The target is general transcription factor II-I repeat domain-containing protein 1.

Target sequence: GSSGSSGLREQVKELFNEKYGEALGLNRPVLVPYKLIRDSPDAVEVTGLPDDIPFRNPNTYDIHRLEKILKAREHVRMVIINQSGPSSG

Starting nanobody, numbered sequentially along the chain: QVQLVESGGGLVQPGGSLRLSCAASGSDVRIGNVGWYRQAPGKQRELVAHIDRGGNANYADSVKGRFTISRDNAKNTVYLQMNSLKPEDTAVYYCNEIVLLGKKLVPIFLDEDNSWGQGTQVTVSS

In silico complex, binder last:
């Protein structure tokens, strides 16, 4: 089938985009800005990844990490860390 | 993905008014927090106003008291009412969804996608 590493990688990208969109308060996926988050690592908190897998662009994960992340998808959470930001209304 | 379309620009005399619109293209999507930016020739794009989903607005000092940002969530549209226009307000105006990431207000998709629309030209000239 099409369940090779590129298929799993796309699924993990979609998962992260969904969680990022939820963190923004939206009901749609939003592309994760990996470069911005890398430059400001305290801006986004990601929890629920297995075995202390660091949050990174899924292009950098091997297939075993991709599989582990997808098995744990129900536990993955993202939160935008801010102090009474634009959504305080 | 959501695309925002700017409209409402034009040529106006000093002291005049324009209302810009920022609307989601197509389907039933909610738009998030939105910022209006402007870019004059040879200058960097600057944020002039932003509004969160709850309607809380903020303004750059250069436009306070003259511009009003508002939103109609039922229409997925954000407006910029610009009064008492000055030649210095001449620019292409852009809207984008935004996030506070760290200490910066940035457009979403900034590093991963070109998210800027065509903008709408505002020209204030006698």
């Amino acid at each position: 089938g099409s369940s090779g590493s590129s298929g799993l990688r796309e699924q993990v990208k979609e998962l992260f985009n969904e969680k990022y969109g939820e963190a923004l308060g939206l009901n749609r996926p939003v592309l994760v800005p990996y470069k911005l988050i890398r430059d400001s690592p305290d801006a986004v908190e990601v929890t629920g990844l297995p075995d202390d897998i660091p949050f990174r662009n899924p292009n950098t994960y091997d297939i075993h990490r991709l599989e582990k992340i997808l098995k744990a998808r129900e536990h993955v959470r993202m939160v935008i860390i801010n102090q009474s930001g634009p959504s305080s209304g | 993905q959501v695309q925002l379309v700017e409209s409402g620009g034009g040529l106006v005399q000093p002291g005049g008014s324009l209302r810009l619109s920022c609307a989601a293209s197509g389907s039933d999507v909610r738009i998030g927090n939105v910022g209006w930016y402007r870019q004059a020739p040879g200058k960097q794009r600057e944020l002039v106003a932003h509004i969160d989903r709850g309607g809380n607005a903020n303004y750059a000092d250069s436009v306070k008291g003259r511009f009003t940002i508002s939103r109609d969530n039922a229409k997925n549209t954000v407006y910029l009412q610009m009064n008492s226009l000055k030649p210095e307000d001449t620019a292409v105006y852009y809207c984008n969804e935004i996030v506070l990431l760290g200490k910066k207000l940035v457009p979403i998709f900034l590093d991963e996608d070109n998210s800027w629309g065509q903008g709408t030209q505002v020209t204030v000239s006698s």

All structures and binding outcomes here are computed predictions, not laboratory measurements.

The first variant makes two mutations in the binder: Asp52Asn in CDR2, where the aspartate has no steady partner, and Glu112Ser in CDR3, where the glutamate rests on target Leu31. If they go ahead, the starting design is predicted to be roughly matched as a binder. Ser112 leaves the target, while a shifted pose adds hydrogen bonds to target Gly25 and Asn27, perhaps in compensation. The starting design remains the incumbent, the design on which each new variant is built.

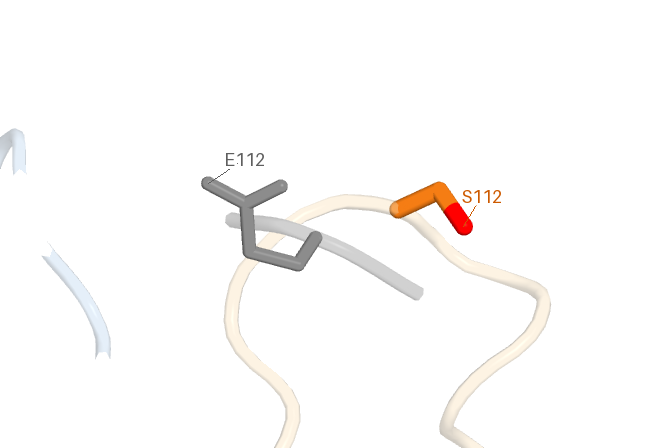
Glu112Ser, with the old binder laid onto the new pose, the old side chain gray and the new orange; target residues, blue in close-ups, are too distant to appear here. The close-ups each come from a single predicted structure, whose polar contacts are dashed; the text follows the consensus of the predictions, so the two can differ.

Next come Asn56Ser, Val99Gly and Val106Met. Binder Asn56 has no lasting contact, Val99 lies against target Leu24, and Val106 grazes target Leu36. The model says these mutations greatly weaken the interface. No reliable pose emerges, though glycine plausibly removes hydrophobic contact and loosens CDR3.

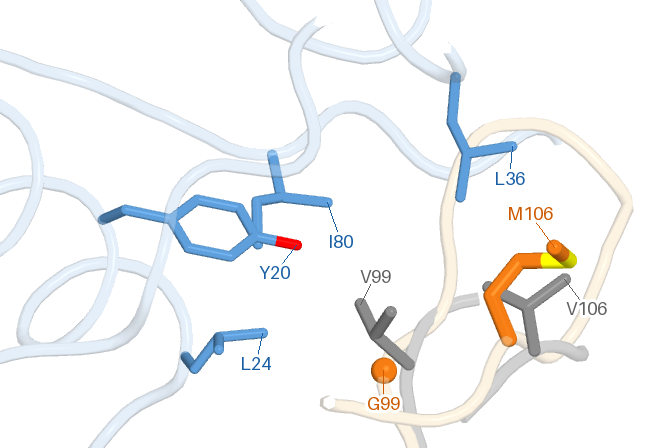
Val99Gly and Val106Met with target Tyr20, Leu24, Leu36 and Ile80.

Arg30Ile changes a CDR1 residue whose backbone hydrogen-bonds to target Arg28, and Phe109Glu replaces a ring resting on target Leu31. In terms of predicted binding, the pair makes the binder far superior to the incumbent, and both are carried forward. In a shifted pose, Ile30 keeps the bond and meets target Leu26 and Asn27, while Glu109 touches target Leu31 and Pro33. CDR3 also gains packing against target Leu36 and Gln83. Removing a positive charge near target Arg28 may help, but neither mutation is tested alone.

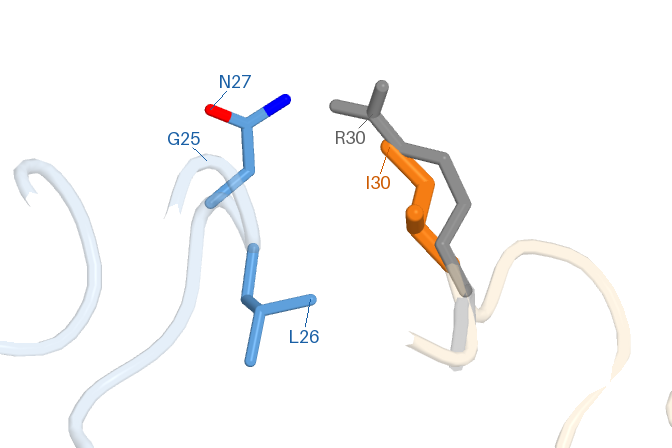
Arg30Ile with target Gly25, Leu26 and Asn27.

Val99Thr, Ile108Leu and Asp111Pro alter CDR3 residues that touch target Leu24, Val30 and, faintly, Leu31, respectively. On evaluation, this variant is predicted to bind far more weakly than the incumbent. Thr99 and Leu108 both meet target Leu24, and binder Asp113 loses its salt bridge to target Lys35. A polar hydroxyl against leucine may be part of the cost.

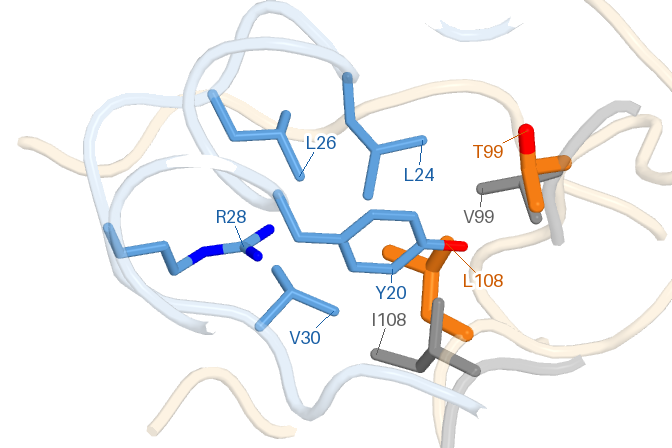
Ile108Leu and Val99Thr with target Tyr20, Leu24, Leu26, Arg28 and Val30.

Asp111Pro returns with Ile31Leu and Lys103Gly. Binder Ile31 brushes target Leu26 and Arg28, and Lys103 leans on target Gln83. If these go ahead, the incumbent is expected to remain the better binder. Pro111 settles against target Pro29 and Leu31, and binder Glu109 gains a backbone hydrogen bond to that leucine. However, Leu31 and Gly103 of the binder disengage and the bridge to target Lys35 disappears, losses that may outweigh the gains.

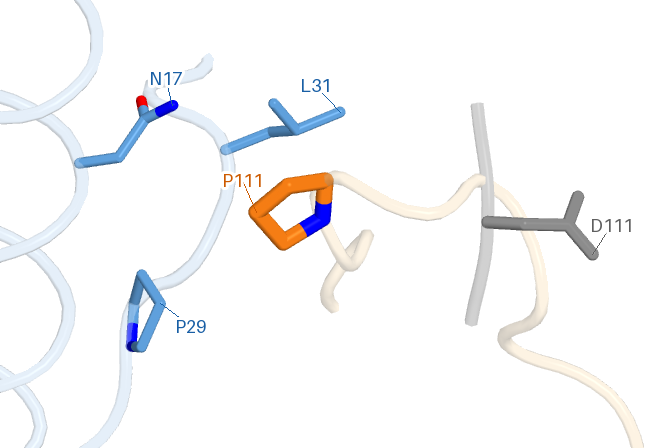
Asp111Pro with target Asn17, Pro29 and Leu31, the old binder laid onto the new pose.

Gly32Leu, Glu97Asp and Leu100Arg follow. Binder Gly32 skims target Leu26 and Arg28, Glu97 forms a salt bridge with that arginine, and Leu100 sits against target Asn82. The model says the set weakens the interface. The pose moves and Leu32 reaches target Leu24 and Leu26, but Asp97 loses the bridge and Arg100 makes only glancing contacts. Aspartate keeps the charge yet may be too short, and a new bridge from binder Glu109 to target Arg28 apparently does not make up the losses.

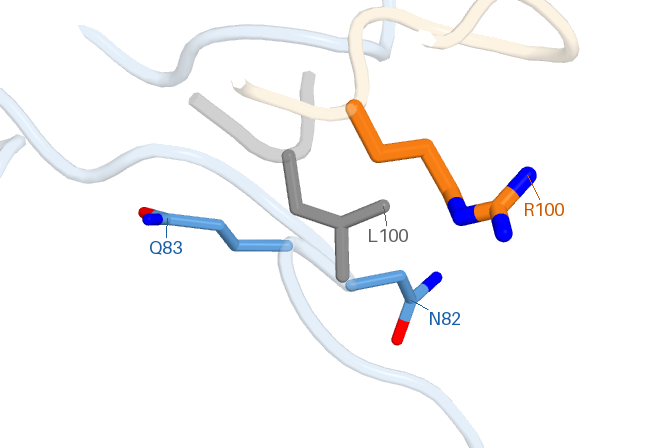
Leu100Arg with target Asn82 and Gln83.

Leu110Tyr and Asp111Pro replace CDR3 neighbours that only graze target Leu31. For binding the target, they are predicted to make the binder inferior to the incumbent. Tyr110 meets target Arg28 and Val30, and Pro111 lies along target Pro29 to Leu31. The pose shifts, however, breaking the hydrogen bonds from binder Ile30 to target Arg28 and from binder Arg53 to target Gly25. The new packing seems to come at the expense of existing anchors.

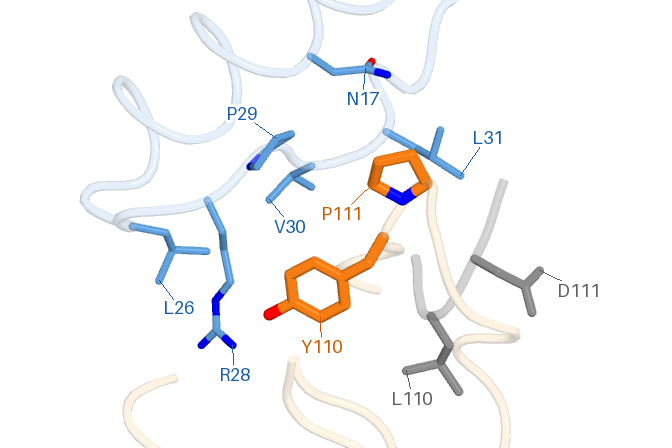
Leu110Tyr and Asp111Pro with target Arg28, Pro29, Val30 and Leu31, the old binder laid onto the new pose.

Glu97Leu, Asp111Glu and Glu112Asp change three acidic residues: the first pairs with target Arg28, the second brushes target Leu31, and the third now has no steady contact. Once evaluated, the variant is expected to bind more weakly than the incumbent. In a shifted pose, Leu97 touches target Leu26 and Glu111 hydrogen-bonds to target Asn17. Leucine cannot form the salt bridge, a likely cost alongside lost hydrogen bonds to target Gly25 and Arg28.

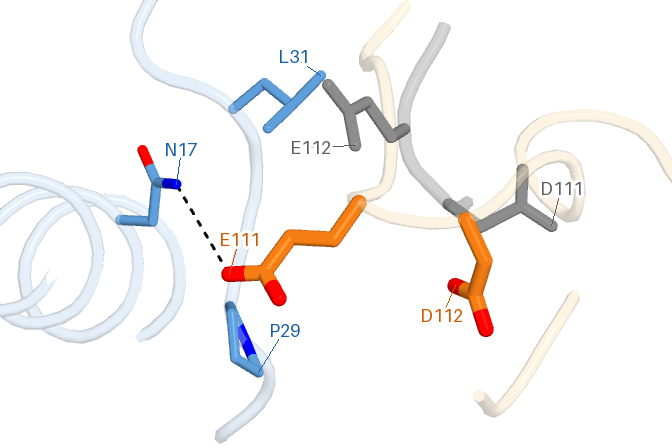
Asp111Glu and Glu112Asp with target Asn17, Pro29 and Leu31, the old binder laid onto the new pose.

Lys103Gly, Leu110Tyr and Asp113Tyr replace residues that respectively rest on target Gln83, skim target Leu31 and bridge to target Lys35. If they go ahead, the incumbent is predicted to stay the better binder. Gly103 and Tyr113 lose their partners while Tyr110 still only skims the surface, so contacts appear to be surrendered for nothing.

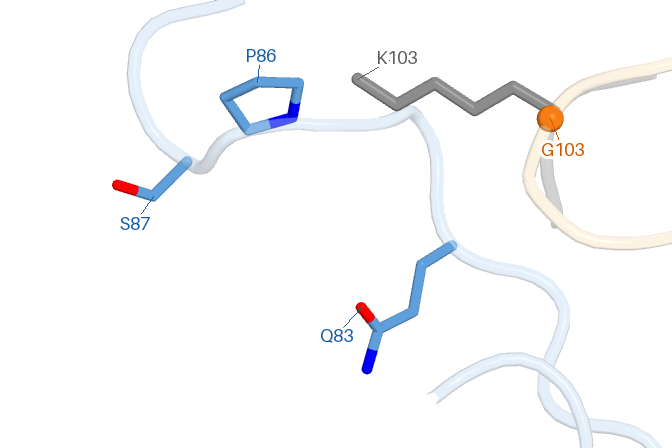
Lys103Gly with target Gln83, Pro86 and Ser87.

Leu100Gly, Leu101Arg and Val106Phe alter hydrophobic CDR3 residues. Leu100 touches target Asn82, Leu101 nestles among target Leu36, Ala43 and Ile80, and Val106 also meets target Leu36. The model says they severely weaken the interface. The pose shifts, and although Phe106 keeps its partner, Gly100 detaches and Arg101 merely grazes target Asn82. A charged side chain probably cannot replace leucine in that nonpolar patch.

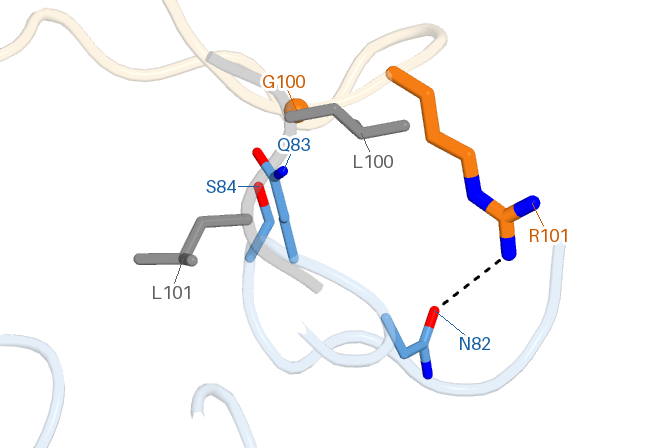
Leu101Arg and Leu100Gly with target Asn82, Gln83 and Ser84, the old binder laid onto the new pose.

Arg53Leu changes the CDR2 residue that hydrogen-bonds to the backbone of target Gly25, while Leu100Ile and Val106Ile change the partners of target Asn82 and Leu36. In modelled binding, this makes the binder far inferior to the incumbent. Ile106 holds its contact, but Leu53 and Ile100 hardly reach the target. Leucine's side chain cannot donate a hydrogen bond, which may explain part of the drop.

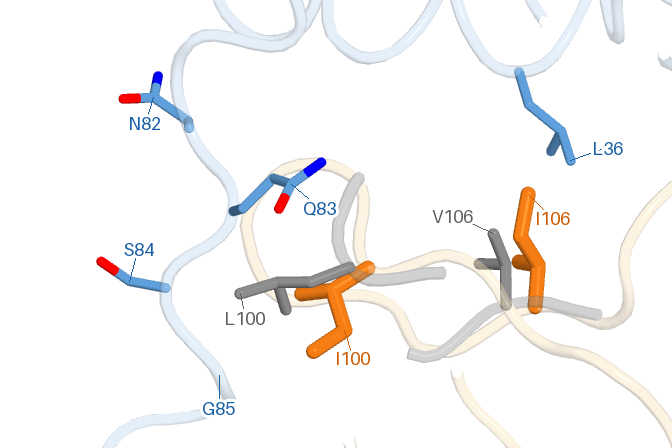
Leu100Ile and Val106Ile with target Leu36, Asn82, Gln83 and Ser84.

Ile108Leu, Leu110Tyr and Asp111Pro now come together. Binder Ile108 rests on target Val30, and the other two residues lightly touch target Leu31. On evaluation, this variant is predicted to bind more strongly than the incumbent, and all three mutations are carried forward. The pose shifts so that Leu108 spans target Leu24 and Val30, Tyr110 meets Val30 too, and Pro111 covers target Pro29 and Leu31. Binder Glu109 gains the backbone bond to target Leu31.

Only Ile108Leu separates this variant from the losing Leu110Tyr and Asp111Pro pair, so it makes the difference in this setting. Leucine's different branching may let the loop pack while the hydrogen bonds to target Gly25 and Arg28 survive.

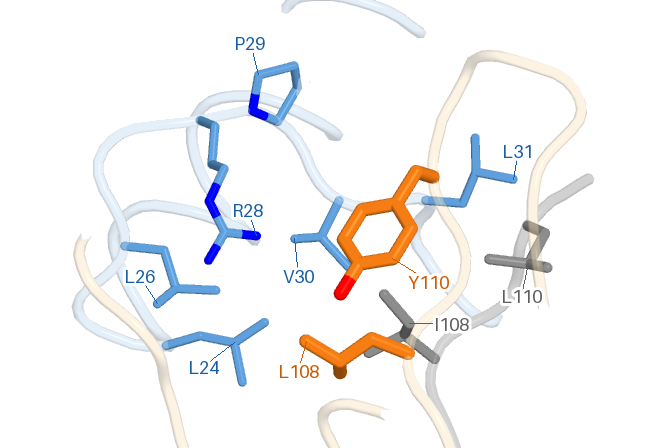
Ile108Leu and Leu110Tyr with target Leu24, Leu26, Arg28, Pro29, Val30 and Leu31.

Glu97Trp, Leu101Trp and Pro111Thr act on the salt bridge to target Arg28, the contact with target Leu36 and Ala43, and the contact with target Pro29 and Leu31. If they go ahead, the incumbent is expected to be much the better binder. Trp101 spreads over a wider patch and hydrogen-bonds to target Tyr20, and Thr111 gains a backbone bond to target Pro29. Yet the pose moves, and target Arg28 loses both the bridge and its bond to binder Ile30. Those polar links may matter more than added contact area.

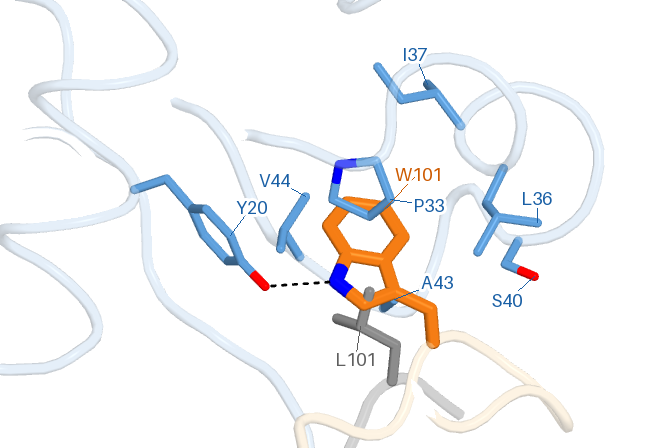
Leu101Trp with target Tyr20, Pro33, Leu36, Ile37, Ala43 and Val44.

Leu108Trp and Glu109Val replace the leucine spanning target Leu24 and Val30 and the glutamate lying along target Leu31. The model says they greatly weaken the interface. It finds no dependable pose, so contacts cannot explain the result, although tryptophan may be too bulky here.

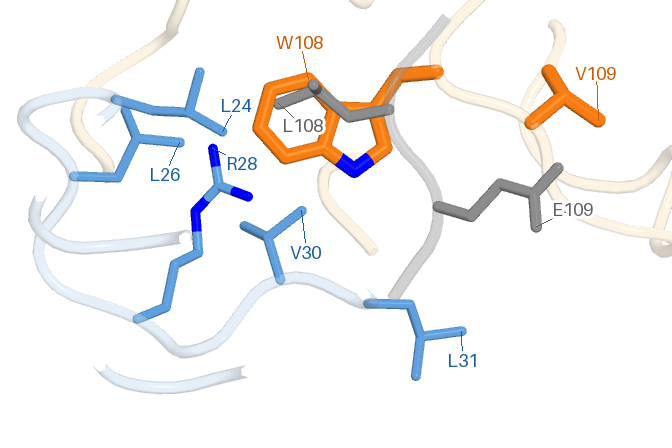
Leu108Trp and Glu109Val with target Leu24, Leu26, Arg28, Val30 and Leu31.

Asp52Arg, Glu97Lys and Tyr110Arg change residues that respectively graze target Ser84, pair with target Arg28 and rest on target Val30. In terms of binding, they are predicted to make the binder far inferior to the incumbent. The complex cannot be placed with confidence, and repulsion between the added positive charges and target Arg28 is a plausible cause.

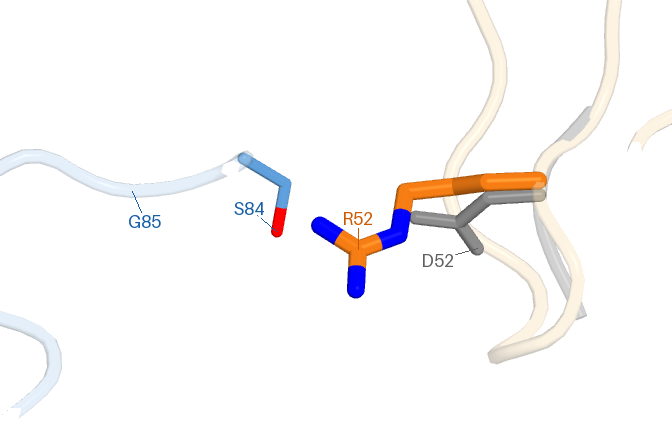
Asp52Arg with target Ser84 and Gly85, the variant laid onto the earlier design's pose.

Asp52Thr, Leu100Ile and Glu112Gly come next. Binder Asp52 skims target Ser84, Leu100 lies against target Asn82, and Glu112 has no steady partner. When evaluated, the variant is predicted to bind about as strongly as the incumbent, which stays. Thr52 and Gly112 make no lasting contact and Ile100 only brushes target Ile80, suggesting that the contact with target Asn82 is dispensable here.

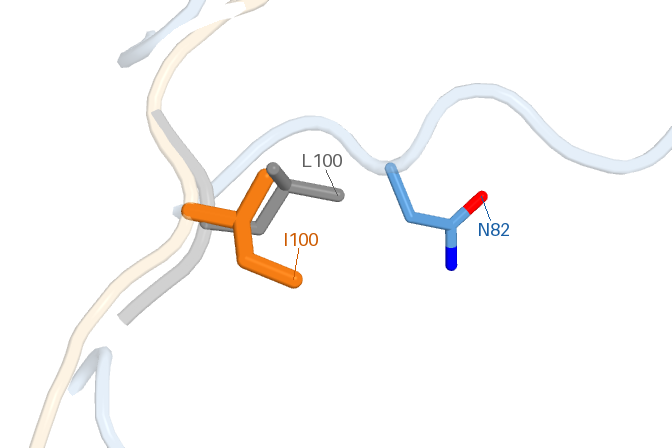
Leu100Ile with target Asn82.

Leu100Pro, Val106Ile and Leu108Phe alter the partners of target Asn82, of target Leu36, and of target Leu24 and Val30. If they go ahead, the incumbent is predicted to be the better binder by far. No trustworthy pose results. Proline may distort CDR3, or phenylalanine may crowd the site that leucine fits.

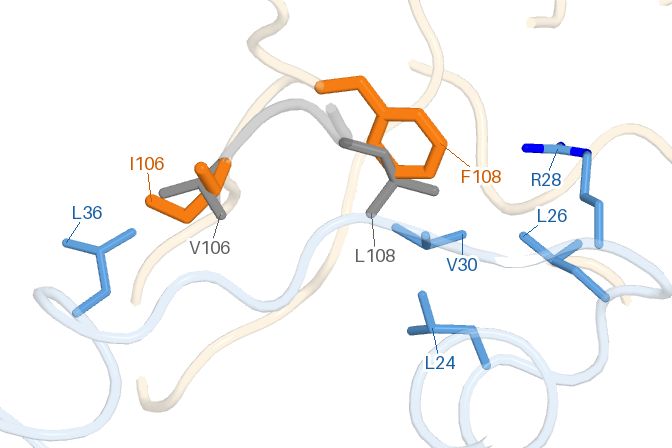
Leu108Phe and Val106Ile with target Leu24, Leu26, Arg28, Val30 and Leu36.

The best design overall carries Arg30Ile, Ile108Leu, Phe109Glu, Leu110Tyr and Asp111Pro. It is predicted to bind far better than the start, with a confidently modelled interface.

Final sequence: QVQLVESGGGLVQPGGSLRLSCAASGSDVIIGNVGWYRQAPGKQRELVAHIDRGGNANYADSVKGRFTISRDNAKNTVYLQMNSLKPEDTAVYYCNEIVLLGKKLVPLEYPEDNSWGQGTQVTVSS

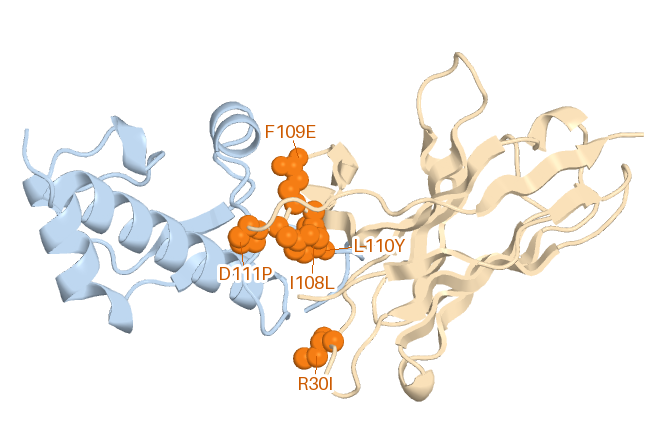
The final complex, with the target pale blue, the binder pale orange and the side chains that differ from the start as orange spheres.

The predictions favor a binder that combines polar anchors with moderately sized hydrophobic side chains. Binder Glu97 and the backbone of Ile30 hold target Arg28, while binder Arg53 bonds to the backbone of target Gly25. Aliphatic Val99 and Leu108 cover the target's Leu24 and Val30 patch, and Leu101 and Val106 cover its Leu36 and Ala43 patch. Binder Glu109, Tyr110 and Pro111 lie along target Pro29 to Leu31, though the tyrosine and proline are favored only together with Leu108. Binder positions 52 and 112 tolerate the small, uncharged replacements tried, and position 100 can accept isoleucine.

The predictions disfavor variants that replace binder Glu97 or Arg53, put glycine or threonine at 99, glycine or proline at 100, arginine at 100 or 101, or an aromatic ring at 108. Each of these changes comes bundled with others, so its individual cost remains an inference. Across the variants, the model tends to favor extra packing only when the anchors on target Gly25 and Arg28 stay in place.